# Reshaping a nanobody against a cohesin domain

The nanobody covers a surface of β-strands and adjoining loops on a cohesin domain-containing protein from a Marinimicrobia bacterium. Aromatic and small polar side chains line this patch, with positive charges around it.

Target: MKTGRYIFLSLIFLISCEEEIALPTLSLTPESLSIDIGSVGELTLQINDLEDAIFGISLRIAYDSTGVSFAGSTEFGEGYFSSSEIVTFLKDTSSAIHIATTLTSGEGVSGSGILYTLEFEGKSQGSHLVEILPNFLFFYDSSGSKITIPNLIISSATINVE

Starting nanobody: QVQLQESGGGLVQAGGSLRLSCAASEHTDSIELLGWFRQAPGKEREFVAAIGWYDDDTYYADSVKGRFTISRDNAKRTQYLQMSSLKPEDTAVYYCAAADFFIGVDRLGFYDYWGQGTQVTVSS

Co-folded model of the target and the binder:
Amino acid sequence: MKTGRYIFLSLIFLISCEEEIALPTLSLTPESLSIDIGSVGELTLQINDLEDAIFGISLRIAYDSTGVSFAGSTEFGEGYFSSSEIVTFLKDTSSAIHIATTLTSGEGVSGSGILYTLEFEGKSQGSHLVEILPNFLFFYDSSGSKITIPNLIISSATINVE
Amino acid sequence: QVQLQESGGGLVQAGGSLRLSCAASEHTDSIELLGWFRQAPGKEREFVAAIGWYDDDTYYADSVKGRFTISRDNAKRTQYLQMSSLKPEDTAVYYCAAADFFIGVDRLGFYDYWGQGTQVTVSS
């Protein structure tokens, strides 16, 4: 009769190493940006370590329009999507930037890359948050269905106007 | 849970007009796009019209351009489709829809919220 020896092996197995998974991030960089009144500064929105392939993304970036104004974009998703045919739509509501990008064909892109480069003009002295709004962040697959990205780390930025 | 409900469908003679309404039971701030689709028997659901929630940009299928007008009243959480110069080929079930995504306005897969449909029948 075998004793409870394999029960001890099962207990040891509970402490086995699980493969660590790098968590995906969506971040504005630099985390802190300093600009003068009337000067234009740049924040870069970047995805890192996304395992799921995305066909499209929709998001909103809130900003304090009394402190900064949106001055335009110099990158519209071509970095992350690697020059695939894409369509980007961007709408500045003067309190948030609504941005959406989709591939026009294919199955989607995973990995890391620059999504957008966003320019802001300083309007008044102070520290002004530029925030990725998590409740308005959506990822899509090639069928147009929403994808949930587990454990996504979202990092916003601050513009210091001097 | 956003629920959409169409009204205003019915029977109308060719050349006539009809106004469809679509009321939302509640609004989610995530909605970027309002739209109308239609489906005739034995055919695929097709795009009719769309309007942006945060702007006045409108989009129309070629088959309805100049005859149909989409509009919205955000305070009432209602969108409208004014249909004029109706033809028998406009006969279909009309569905209102809304999307959190603002691109691919004619693509059914990007619309997140759907009504149950209202019948429009245009007699010759």

All structures and binding outcomes here are computed predictions, and none comes from an experiment. Numbering runs sequentially along each chain rather than following an antibody scheme. Each step makes substitutions in the nanobody and is compared with the best design so far.

## CDR3 across the strands and loops

The first step, Gly104Leu, brings a large predicted gain. Glycine has no lasting contact, whereas leucine rests against target Thr102, probably covering surface left bare before. Binder Arg107 also gains a hydrogen bond to the target's Thr104 backbone, although CDR2 loses polar links. Leu104 is kept.

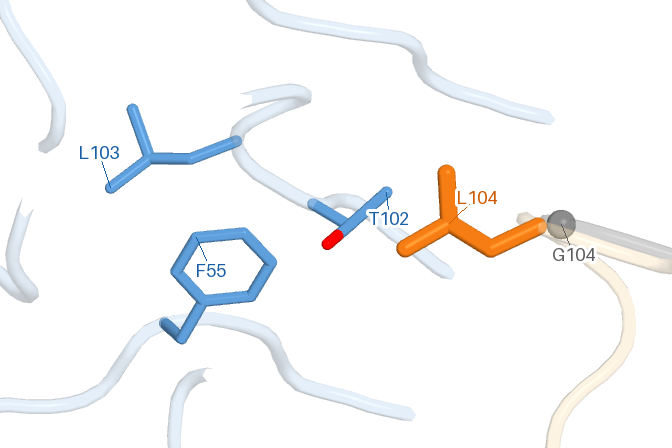
Gly104Leu beside target Phe55, Thr102 and Leu103, with the old side chain gray, the new one orange and target residues blue. In every panel, a dashed line is a polar contact in that particular model; the text follows the consensus of the predictions, so the two can differ.

With Asp100Asn + Ile103Leu, the modelled interaction gets stronger. Asparagine trades a salt bridge to target Lys146 for a hydrogen bond, while leucine meets the same target stretches as isoleucine, Val87 to Phe89 and Ala100 to Thr102. Binder Glu32 and Asp55 gain salt bridges to target Lys91. Both substitutions are carried forward, with their separate contributions unknown.

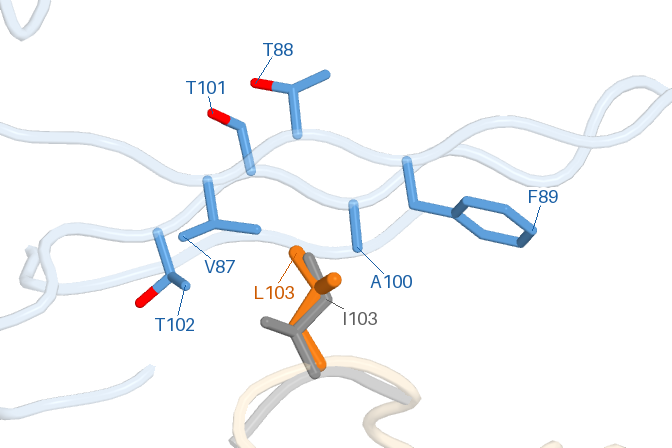
Ile103Leu among target Val87, Thr88, Phe89, Ala100 and Thr102.

Phe110Leu is predicted to diminish binding sharply. Phenylalanine spans target Phe55, Tyr140, Ser143 and Gly144, but leucine reaches only Tyr140 and Gly144. A broad, flat ring seems to bridge this aromatic site better, so Phe110 stays.

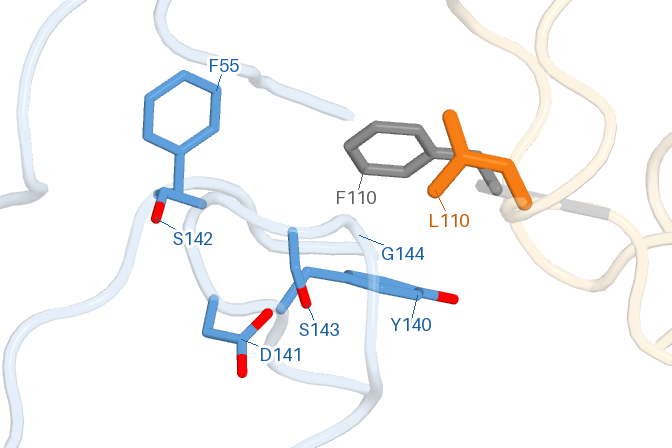
Phe110Leu near target Phe55, Tyr140, Ser143 and Gly144.

## CDR1 and CDR2 beside the arginine

For Asp29Val + Tyr54Ile, the predicted effect is strongly negative. Valine preserves the backbone hydrogen bond to target Arg60 and the contact with target Phe136. Isoleucine still touches target His98 but leaves Arg60, which the tyrosine lay against. Losing that ring, or a negative charge near the arginine, could be responsible. Neither substitution is retained.

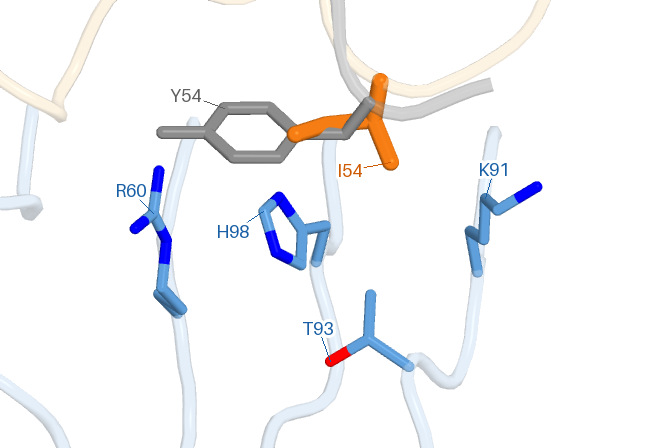
Tyr54Ile near target Arg60 and His98.

## The central patch and its lysine borders

Leu103Ile + Phe110Tyr gives a large predicted loss and is dropped. Isoleucine gives up target Thr88. Tyrosine hydrogen-bonds to target Thr102 but parts from target Phe55, Tyr140 and Ser143. Its hydroxyl may draw the ring out of place, though the reversal at binder position 103 could also contribute.

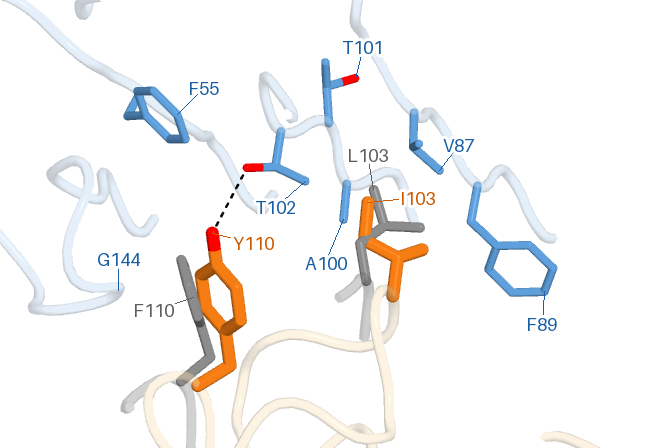
Leu103Ile + Phe110Tyr with target Phe55, Val87, Phe89, Thr102 and Gly144.

Asn100Glu weakens the modelled interaction. Glutamate keeps contact with target Phe138 and forms a salt bridge to target Lys146, but no longer lies snugly against that lysine. The binder's salt bridges to target Lys91 also disappear. Fit may matter more than charge here, and Asn100 remains.

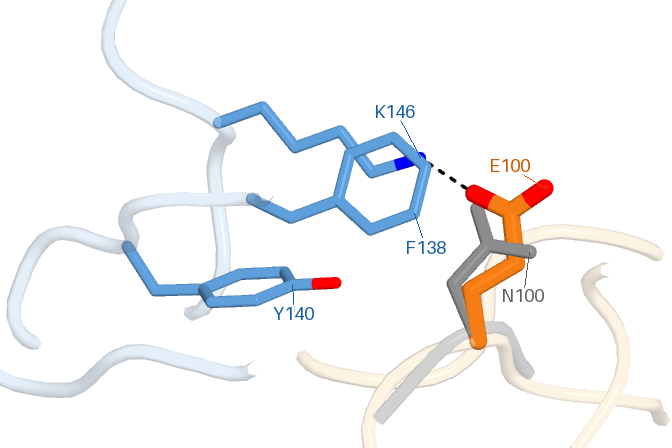
Asn100Glu beside target Phe138, Tyr140 and Lys146.

Asp55Gln + Phe101Leu is predicted to be tolerated, with essentially no change. Glutamine exchanges the salt bridge to target Lys91 for contact with target Phe89. Leucine holds target Thr102 and Tyr140 while releasing Ser58 and Ala100. Either those lost contacts matter little or the effects offset each other, and the pair is not adopted.

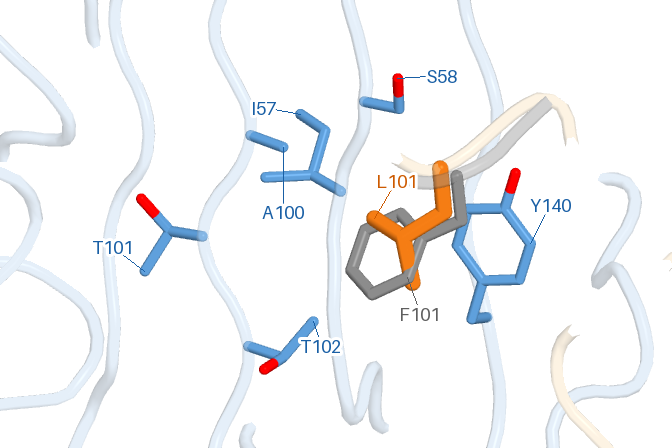
Phe101Leu near target Ser58, Ala100, Thr102 and Tyr140.

Phe102Asp + Asp112Ser is predicted to be very damaging. The phenylalanine covers target Phe89, His98, Ile99 and Ala100, whereas aspartate only grazes Phe89. Serine loses the salt bridge to target Lys146. A charge on a largely nonpolar patch and a broken ion pair are both plausible costs, and both substitutions are discarded.

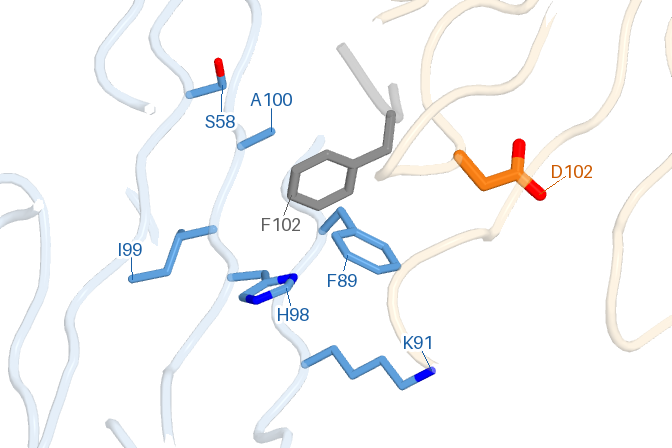
Phe102Asp near target Phe89, His98, Ile99 and Ala100.

Tyr54Phe + Asp57Tyr + Phe102Pro is predicted to boost binding. Phe54 keeps target Arg60 and His98 and adds Thr93. Asp57 only brushes target Phe89, and Tyr57 finds no stable partner. Pro102 retains just target Phe89 and Ala100, and the salt bridges to target Lys91 vanish. The contacts do not readily explain the gain, though proline may stiffen CDR3 in a suitable shape. All three substitutions enter the best design so far.

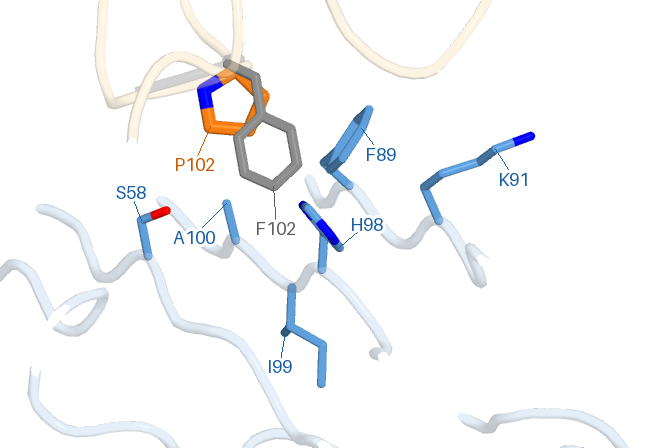
Phe102Pro near target Phe89, His98, Ile99 and Ala100.

## Along the CDR3 loop

After Asn100His + Leu104Pro, the modelled interaction gets much weaker. Histidine touches target Phe138 but loses Lys146 entirely. Proline still meets target Thr102, yet its restricted backbone may distort the loop, and binder Leu103 slips off target Ala100. The pair is set aside.

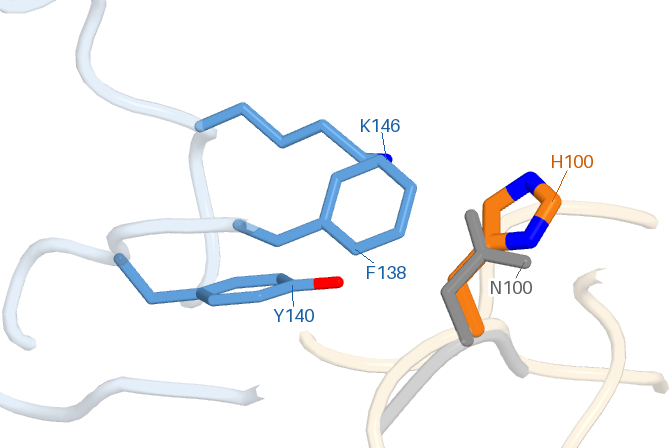
Asn100His beside target Phe138, Tyr140 and Lys146.

Pro102Phe + Phe110Ile produces a steep predicted loss. The restored phenylalanine regains target His98 and Ile99. Isoleucine makes a backbone hydrogen bond with target Gly144 but abandons Phe55, Tyr140 and Ser143. This is consistent with a need for phenylalanine at binder position 110, although removing proline may cost something too. Neither is kept.

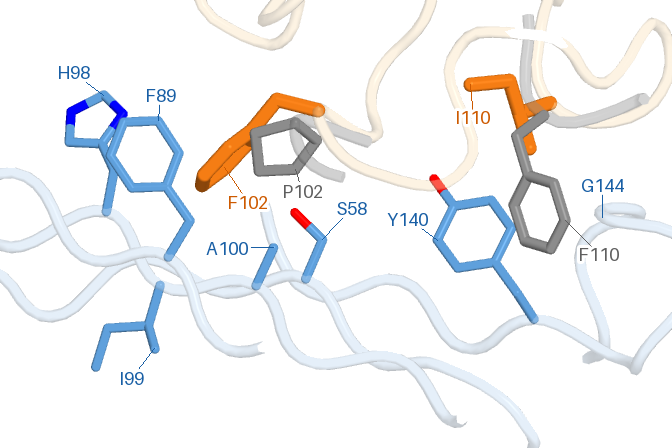
Pro102Phe + Phe110Ile with target Phe89, His98, Ile99, Tyr140 and Gly144.

The predicted effect of Pro102Phe + Arg107Tyr + Phe110Tyr is heavily negative. The variant cannot be placed reliably on the target, so its contacts are unknown. It removes the arginine that bonds to the target's Thr104 backbone and alters the ring at binder position 110, but no single cause can be assigned. The best design so far stands.

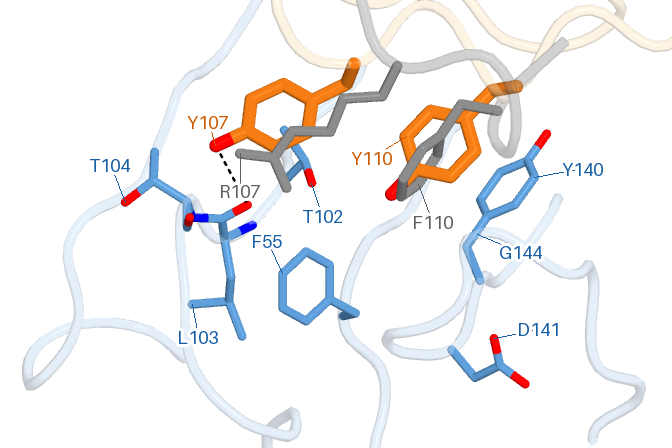
Arg107Tyr and Phe110Tyr near target Phe55, Thr104, Tyr140 and Gly144.

## The CDR1 glutamate and the CDR3 contacts

Glu32Tyr + Leu104Tyr is predicted to diminish binding greatly. Tyr32 hydrogen-bonds to target Arg60 and His98 and touches Phe89, but cannot replace glutamate's salt bridge to Arg60. Tyr104 keeps target Thr102, adding Phe55 and a hydrogen bond to the target's Leu103 backbone. Meanwhile binder Phe54 loses target Arg60 and Thr93, suggesting that the extra bulk displaces other contacts. Both are rejected.

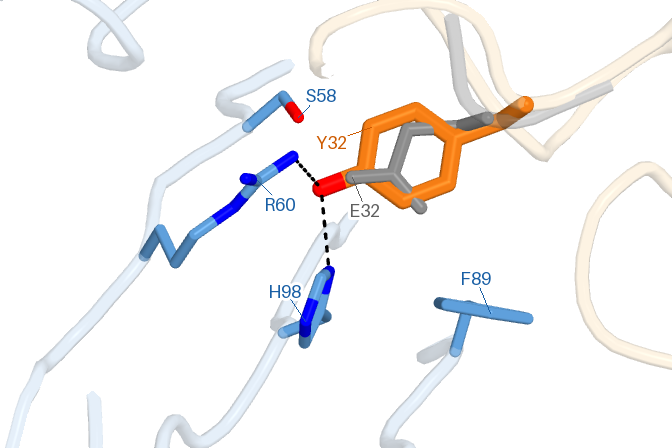
Glu32Tyr beside target Arg60, Phe89 and His98.

Glu32Thr + Arg107Leu leads to a large predicted loss and is not retained. No trustworthy binding arrangement emerges. Short, neutral threonine cannot form a salt bridge with target Arg60, and leucine's side chain cannot hydrogen-bond to target Thr104, so either change might be responsible.

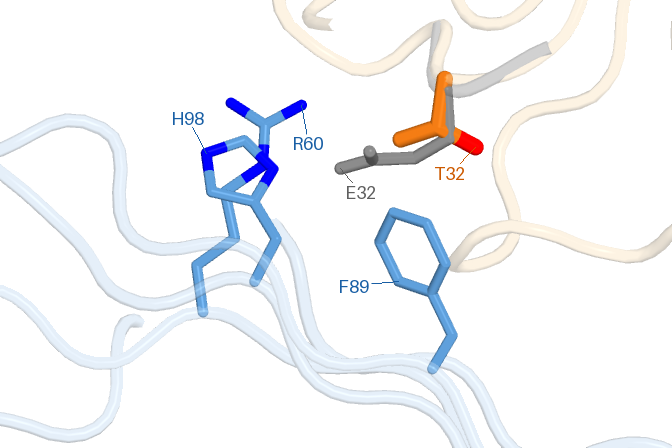
Glu32Thr, laid onto the earlier design's pose, near target Arg60, Phe89 and His98.

Phe101Ala makes the modelled interaction weaker. Alanine touches only target Tyr140, losing Ser58 and Thr102. Since leucine was tolerated here alongside Asp55Gln, the site probably needs hydrophobic bulk more than an aromatic ring. Phe101 stays.

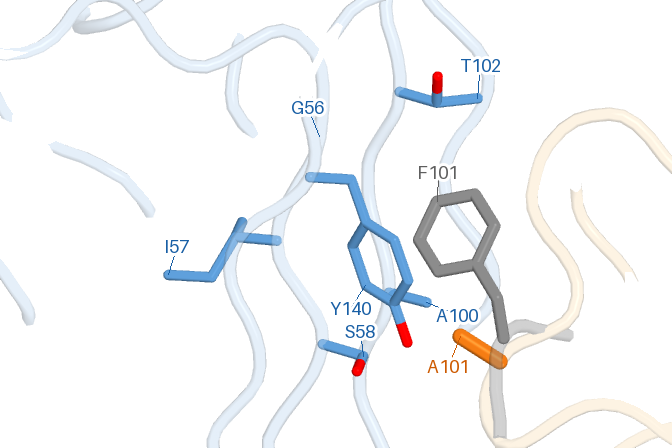
Phe101Ala near target Ser58, Thr102 and Tyr140.

## What this surface asks of a binder

The best design overall comes from the ninth step and carries Tyr54Phe + Asp57Tyr + Asp100Asn + Phe102Pro + Ile103Leu + Gly104Leu. Its interface is modelled with confidence, and it is predicted to bind far more strongly than the starting nanobody.

Final nanobody: QVQLQESGGGLVQAGGSLRLSCAASEHTDSIELLGWFRQAPGKEREFVAAIGWFDDYTYYADSVKGRFTISRDNAKRTQYLQMSSLKPEDTAVYYCAAANFPLLVDRLGFYDYWGQGTQVTVSS

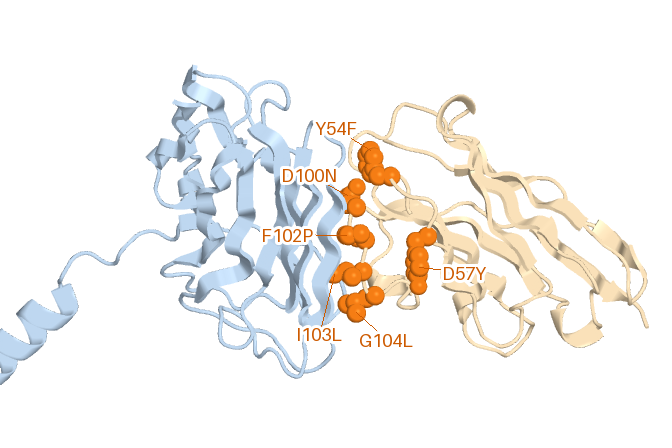
The final complex, with the target pale blue, the binder pale orange and side chains that differ from the start as orange spheres.

The predictions favor a hydrophobic CDR3 over the target's strands. Single substitutions give the clearest support: leucine at binder position 104 against target Thr102, phenylalanine at 110 between target Phe55 and Tyr140, and a sizeable nonpolar side chain at 101. Binder Pro102 and Leu103 suit the patch around target Phe89 and Ala100, though both arrive with other changes.

Around this core, the models favor binder Glu32 and an aromatic residue at 54 beside target Arg60 and His98, Asn100 and Asp112 at target Lys146, and Arg107 at the target's Thr104 backbone. Most of this evidence comes from combined substitutions. Salt bridges to target Lys91 appear dispensable.

The predictions argue against replacing binder Phe110, shrinking position 101 to alanine or putting glutamate at 100, and, less directly, against aspartate at 102 or removing the charges at 32, 107 and 112.